The target is a bacterial YlbF family regulator.

Target sequence: MKLLKLKTKDPEQASTLLQEAISNELKLIQTGIDQLQAEIRTFEQKYRQSSKEFFRKYQQGKAGDQSDFIDWAGLYQLLLDLRQESLQLKEIEICN

Starting nanobody, numbered sequentially along the chain: QVQLVESGGGLVQAGGSLRLSCAVSGREFRLPLWGWFRQAPGKEREFVATITKSRGFPLYADSVKGRFTISRDTAKNMVFLQMNSLKIEDTALYYCAVLDLLGLGRSVGRPGYTYWGQGTQVTVSS

Predicted complex (target, then binder):
């Protein structure tokens, strides 16, 4: 675990504000993840294929560019991005 | 409000290159997905490329793979499209677009992006 140094005139107030900001961001990200998962599930059911396998084929050009596949691939790439960001925020420990 | 301003378009010979830029300004919200689209005369707007803000995951339309590269500068809120080996078929008005995180559910895919630029013209001559 590595430390991040921050300068502030009021460390206790800054710690509280940062914890609230991280908590609020995590809630927003989780709402986005839940919505993406629901939409992605409809594509997985329609095409009877996992998003992971579909996305691999799409990136290799083996799936084509029909409208559903563009939407599915876009949703999946964003889901992966939000999950990584959520994990990174959850790892932050504010020590005071 | 969010504004997108494209630049870098112009007239270029087939086989040539152009680099498009898009500056995102104004009060930003969570804009996790950025993209380039294009519209040729008489055709519907089509997907060119997207990139995620955080991890930089690019996706490309089959017609541009290997020739176009999307990139971004998150510190400057800019997205770029490097276009190489240009073809006459690439002639179009190129739009920058961004998706607002709060618009999820209806905003992924076309035309679901939240904010759009006015476009920059790319014309490829023989």
């Amino acid at each position: 675990m590595k430390l991040l140094k921050l300068k502030t005139k009021d460390p206790e107030q800054a710690s509280t504000l940062l914890q609230e900001a991280i908590s609020n961001e995590l809630k927003l990200i989780q709402t986005g993840i839940d919505q993406l998962q629901a939409e992605i599930r409809t594509f997985e059911q329609k095409y009877r294929q996992s998003s992971k396998e579909f996305f691999r084929k799409y990136q290799q050009g083996k799936a084509g560019d029909q409208s559903d596949f563009i939407d599915w691939a876009g949703l999946y790439q964003l889901l992966l991005d939000l999950r990584q960001e959520s994990l990174q925020l959850k790892e932050i420990e504010i020590c005071n | 409000q969010v504004q997108l301003v494209e630049s870098g378009g112009g007239l270029v010979q087939a086989g040539g290159s152009l680099r498009l830029s898009c500056a995102v300004s104004g009060r930003e919200f969570r804009l996790p997905l950025w993209g380039w689209f294009r519209q040729a005369p008489g055709k519907e707007r089509e997907f060119v490329a997207t990139i995620t803000k955080s991890r930089g995951f690019p996706l490309y339309a089959d017609s541009v793979k290997g020739r176009f590269t999307i990139s971004r500068d998150t510190a400057k809120n800019m997205v770029f499209l490097q276009m190489n080996s240009l073809k006459i078929e690439d002639t179009a008005l190129y739009y920058c677009a961004v998706l607002d995180l709060l618009g999820l559910g209806r905003s992924v895919g076309r035309p679901g992006y939240t904010y759009w630029g006015q476009g920059t013209q790319v014309t490829v001559s023989s």

All structures and effects described here are computed, and none has been confirmed by experiment.

Problem: Binder L33, in CDR1, has no steady contact with the target. What does L33F do?

Solution: The predicted effect is negative, and the design has no reliable pose. Position 33 may support the binder's own structure, where a bulky ring could fit poorly.

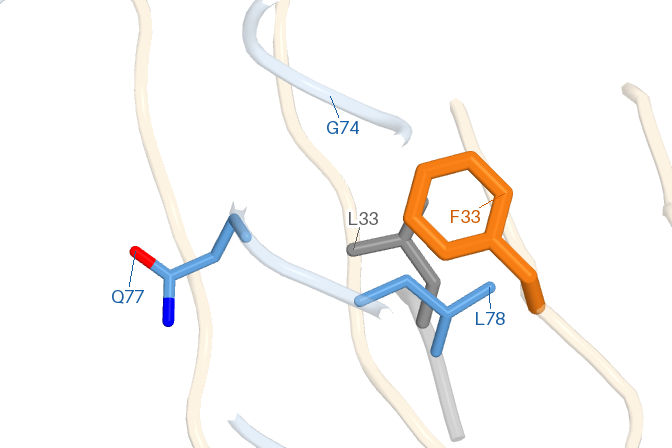
L33F near target G74, Q77 and L78, with the old side chain gray, the new one orange and target residues blue. Dashes in these pictures mark polar contacts in a single prediction; the text counts only contacts that most of the models share.

Problem: Neither binder L33 nor P58, in CDR2, steadily touches the target. How does L33T with P58L fare?

Solution: The pair is expected to hurt, and the placement becomes uncertain. Either mutation could disturb loop shape.

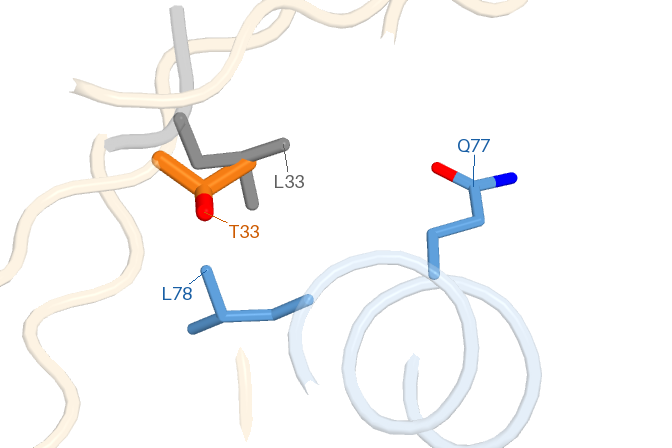
L33T near target Q77 and L78.

Problem: Binder T52, in CDR2, lies against target Q77 and D81 and hydrogen-bonds to D81. What follows from T52K together with L33Y?

Solution: This design is predicted to bind more weakly, again without a dependable pose. Lysine may be too long here, but every design that replaces L33 loses ground, so T52K cannot be singled out.

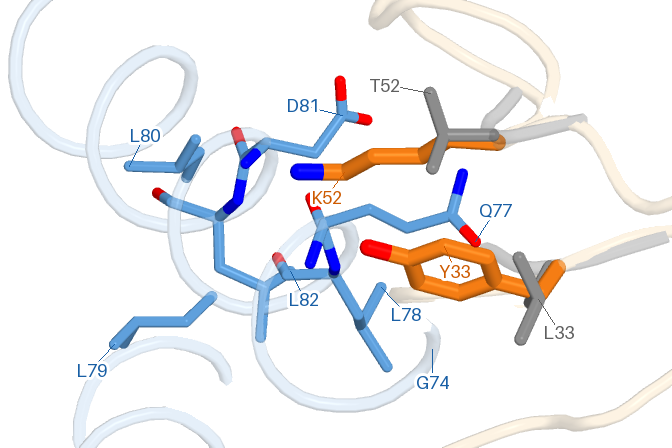
T52K and L33Y laid onto the parent pose, near target G74 and Q77 through L82.

Problem: Binder S54, in CDR2, hydrogen-bonds through its backbone to target D81, while L102, in CDR3, touches target L28. What about S54I with L102I?

Solution: The predicted effect is positive, and this becomes the parent sequence. I54 keeps the backbone bond and rests against target D81, Q84 and E85, whereas I102 only grazes L28. The added packing at 54 is the likelier cause, though neither mutation is tried alone.

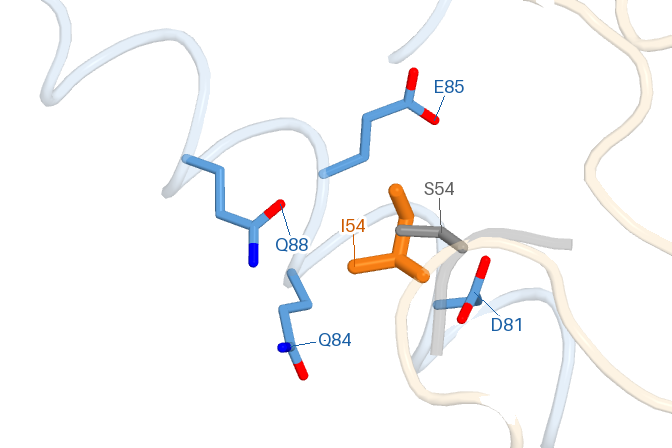
S54I beside target D81, Q84, E85 and Q88.

Problem: Binder G109, in CDR3, makes no lasting target contact. What does G109I bring?

Solution: It is expected to help greatly and is carried forward. I109 nestles against target S67, I70 and D71, with a backbone hydrogen bond to D71. The pose shifts: binder F57 reaches target L80, binder P58 bonds to target Q77, and binder L59 trades target F55 and Q77 for I70. Isoleucine probably covers surface that glycine leaves bare and stiffens the loop.

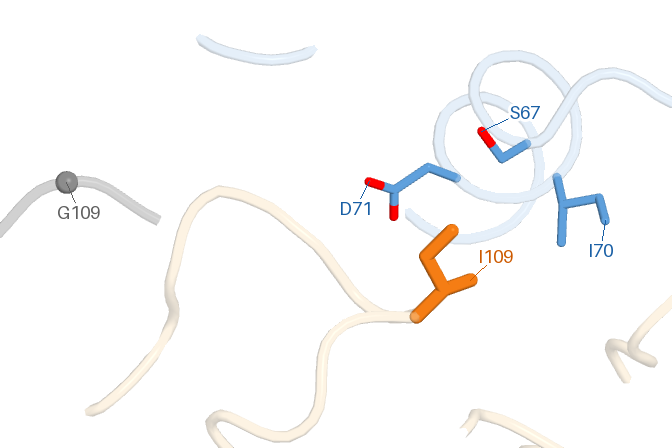
G109I beside target S67, I70 and D71, with the old binder laid onto the new pose.

Problem: Binder R55 touches target D81 and Q84, and binder L59 touches target Y58, I70, A73 and G74. In CDR3, L104 meets target G32, and I109 meets S67, I70 and D71. How do R55A, L59F, L104M and I109V fare together?

Solution: The predicted effect is strongly negative, and no trustworthy pose emerges. Several contact patches change at once, so the blame cannot be assigned.

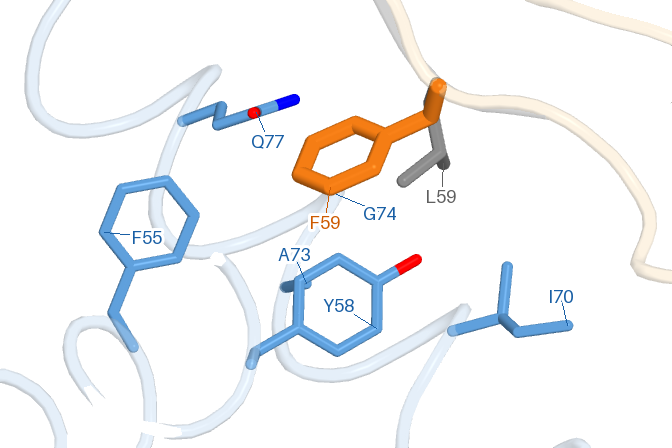
L59F laid onto the parent pose, near target F55, Y58, I70, A73, G74 and Q77.

Problem: Binder R30, in CDR1, leans on target L28. What does R30I do?

Solution: The design is predicted to bind far more weakly. I30 touches target E25, I29 and E85, and binder P58 loses its bond to target Q77. A greasy side chain probably suits these acidic neighbours less well than arginine, which forms a salt bridge with E25 in the starting design.

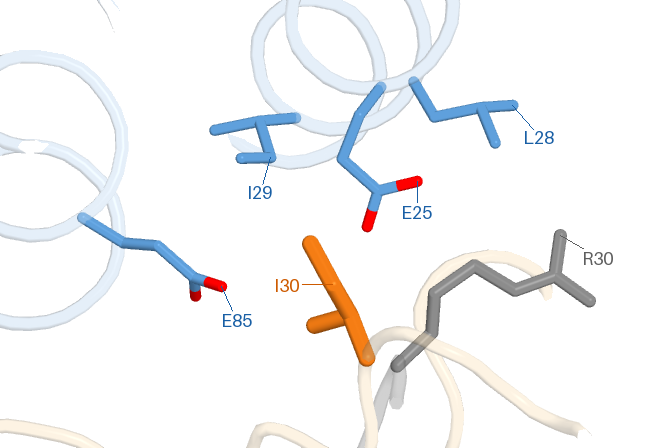
R30I among target E25, L28, I29 and E85.

Problem: Binder L59, at the end of CDR2, sits against target Y58, I70, A73 and G74. What happens with L59V?

Solution: It is expected to hurt badly. The binder adopts a different pose, with V59 against target F55, Q59 and Q77. Valine is also hydrophobic, but it may lack the reach and shape to fill leucine's site.

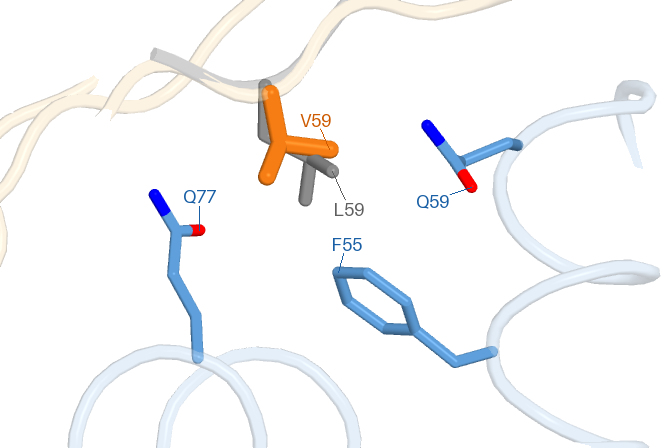
L59V near target F55, Q59 and Q77, with the old binder laid onto the new pose.

Problem: Binder R55, in CDR2, contacts target D81 and Q84 and makes a backbone hydrogen bond to D81. What is the effect of R55N?

Solution: The predicted effect is neutral, and the parent sequence stays. N55 keeps the backbone bond and adds a side-chain bond to D81, which may offset the lost packing.

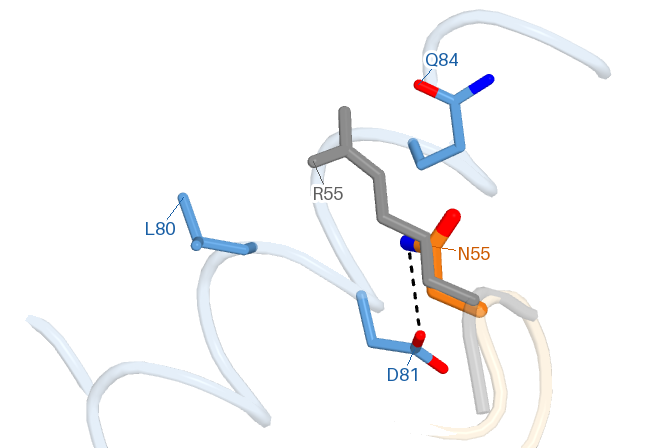
R55N near target L80, D81 and Q84.

Problem: Binder P32, in CDR1, rests on target L78 and L82. What if P32I accompanies R55N?

Solution: Predicted binding is about the same, so the pair is not kept. I32 touches the same leucines, and N55 again bonds to D81. Binder K53 gains contact with target E85, while binder D62 and I109 lose target D65 and S67, respectively, perhaps an even trade.

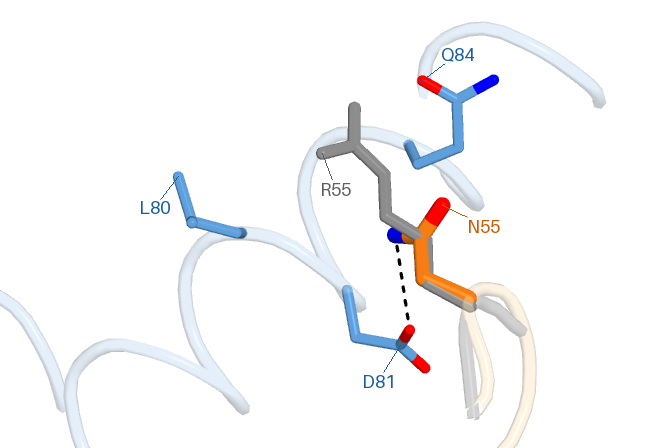
R55N, from the paired design, near target L80, D81 and Q84.

Problem: What does P32I do alone, in place of the proline against target L78 and L82?

Solution: Little change is predicted, and the parent sequence stands. I32 preserves those contacts, although binder V108 and I109 lose some of theirs. This hydrophobic patch seems to accept either side chain.

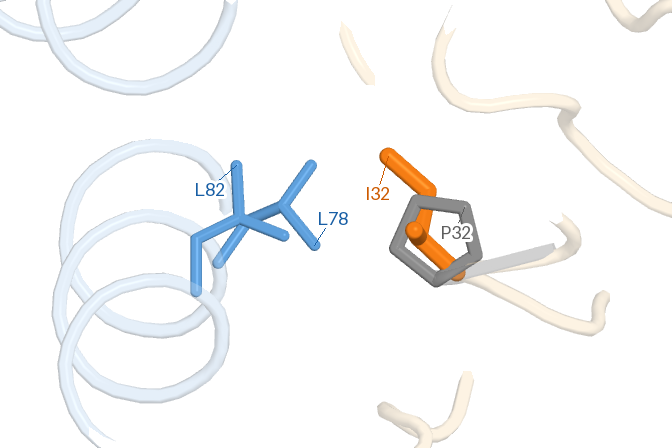
P32I against target L78 and L82.

Problem: Binder G56, in CDR2, only brushes target D81. How does G56I fare?

Solution: The predicted effect is sharply negative. I56 finds no steady partner, and binder F57 moves toward target Y58 and Q59. The loop may need a backbone shape that glycine allows and branched isoleucine resists.

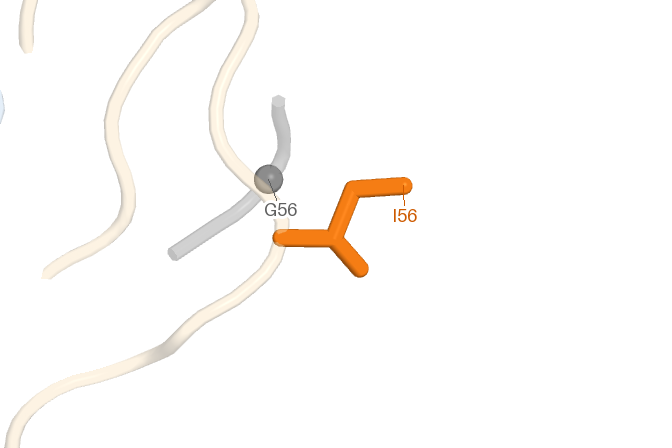
G56I, with the old binder laid onto the new pose and no target residue close enough to draw.

Problem: Binder V108, in CDR3, touches target G74 and L75, and its backbone bonds to D71. What follows from V108S?

Solution: Much weaker binding is predicted. S108 has no stable target contact, and the pose shifts, undoing the contacts that binder F57, P58 and L59 gained with G109I. Small, polar serine probably cannot hold the loop on this nonpolar patch.

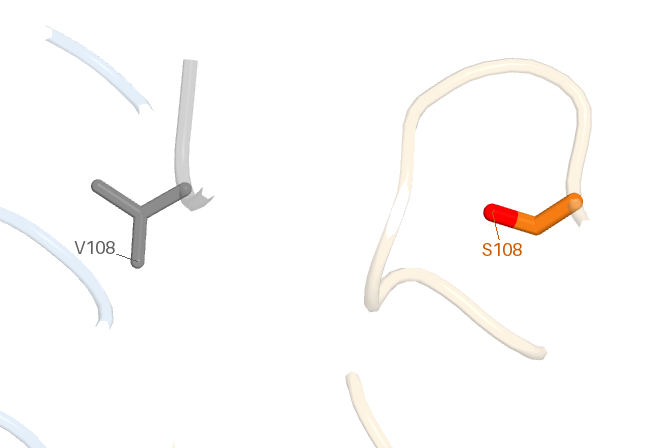
V108S, with the old binder laid onto the new pose and no target residue within drawing range.

Problem: Binder F29, in CDR1, and I102 lack steady target contacts. P32 touches target L78 and L82, and R55 touches D81 and Q84. What do F29S, P32V, R55N and I102L do together?

Solution: The design is predicted to bind more tightly and becomes the parent sequence. S29 stays off the target, V32 covers the same leucines, N55 bonds to D81, and the restored L102 skims L28. Binder K53 gains contact with target E85, but that also happens with P32I and R55N without benefit. The contacts do not clearly explain the gain.

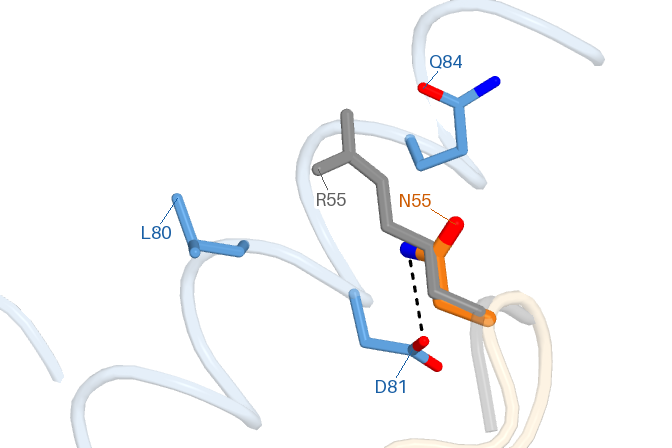
R55N, from the four-mutation design, near target L80, D81 and Q84.

Problem: Binder K53, in CDR2, has a salt bridge with target E85 and a backbone bond to D81. What does K53N do?

Solution: It is expected to hurt substantially. N53 retains the backbone bond but loses E85, suggesting that lysine's charge and reach matter here.

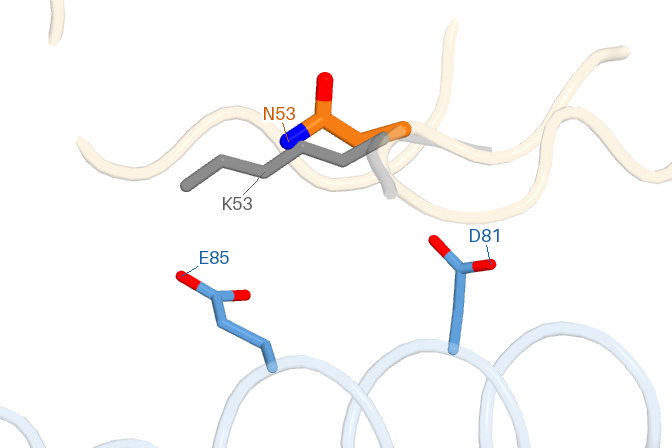
K53N near target D81 and E85.

Problem: Binder F57, in CDR2, lies on target Q77 and L80, and S107, in CDR3, hydrogen-bonds to target D71. How does F57L with S107A fare?

Solution: The predicted effect is negative. L57 keeps Q77 but loses L80, while A107 gives up the D71 bond and merely grazes target E39. Binder N55 also loses its side-chain bond to D81. The smaller side chain at 57, the missing hydroxyl at 107, or both could be responsible.

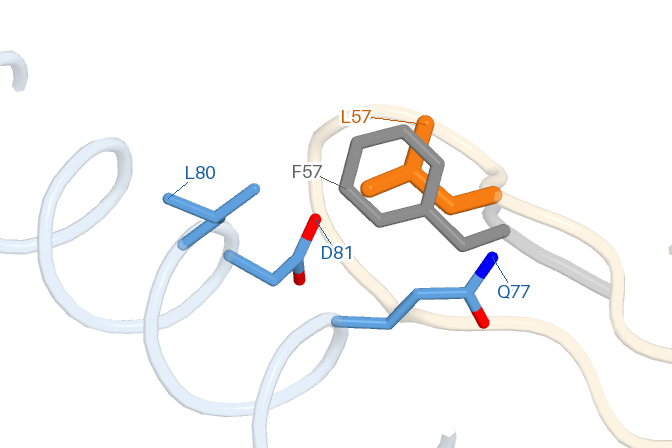
F57L near target Q77, L80 and D81.

The best design carries F29S, P32V, S54I, R55N and G109I. It has a confidently modelled interface and is predicted to bind far more tightly than the start.

Final sequence: QVQLVESGGGLVQAGGSLRLSCAVSGRESRLVLWGWFRQAPGKEREFVATITKINGFPLYADSVKGRFTISRDTAKNMVFLQMNSLKIEDTALYYCAVLDLLGLGRSVIRPGYTYWGQGTQVTVSS

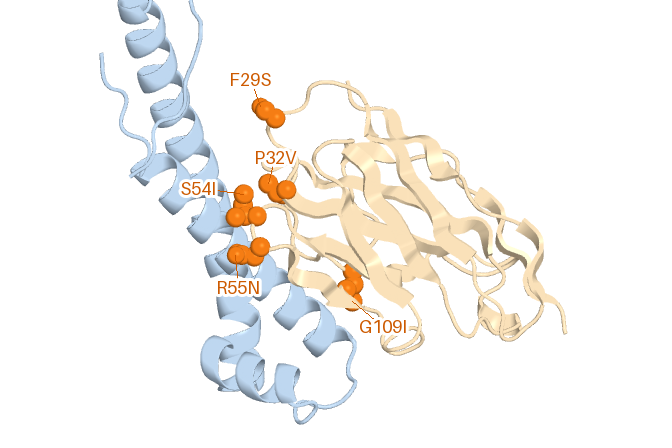
The final complex, with the target pale blue, the binder pale orange and side chains that differ from the start as orange spheres.

On this largely helical surface, the predictions favor hydrophobic packing flanked by partners for the target's acidic residues. The clearest gain comes from binder I109 against target S67, I70 and D71, next to V108 on G74 and L75. Binder position 59 prefers leucine to valine, and position 32 tolerates proline, isoleucine or valine against target L78 and L82. Binder F57, I54, L101 and L104 add further packing.

Positive side chains are favored at binder 30 and 53, facing target E25 and E85. Target D81 takes hydrogen bonds from binder residues 52 through 55, and target D71 from 107 through 109.

The predictions argue against removing those positive charges, shortening binder L59, making V108 small and polar, or putting bulk at G56. Binder L33 also seems best left alone, even though it has no steady contact with the target.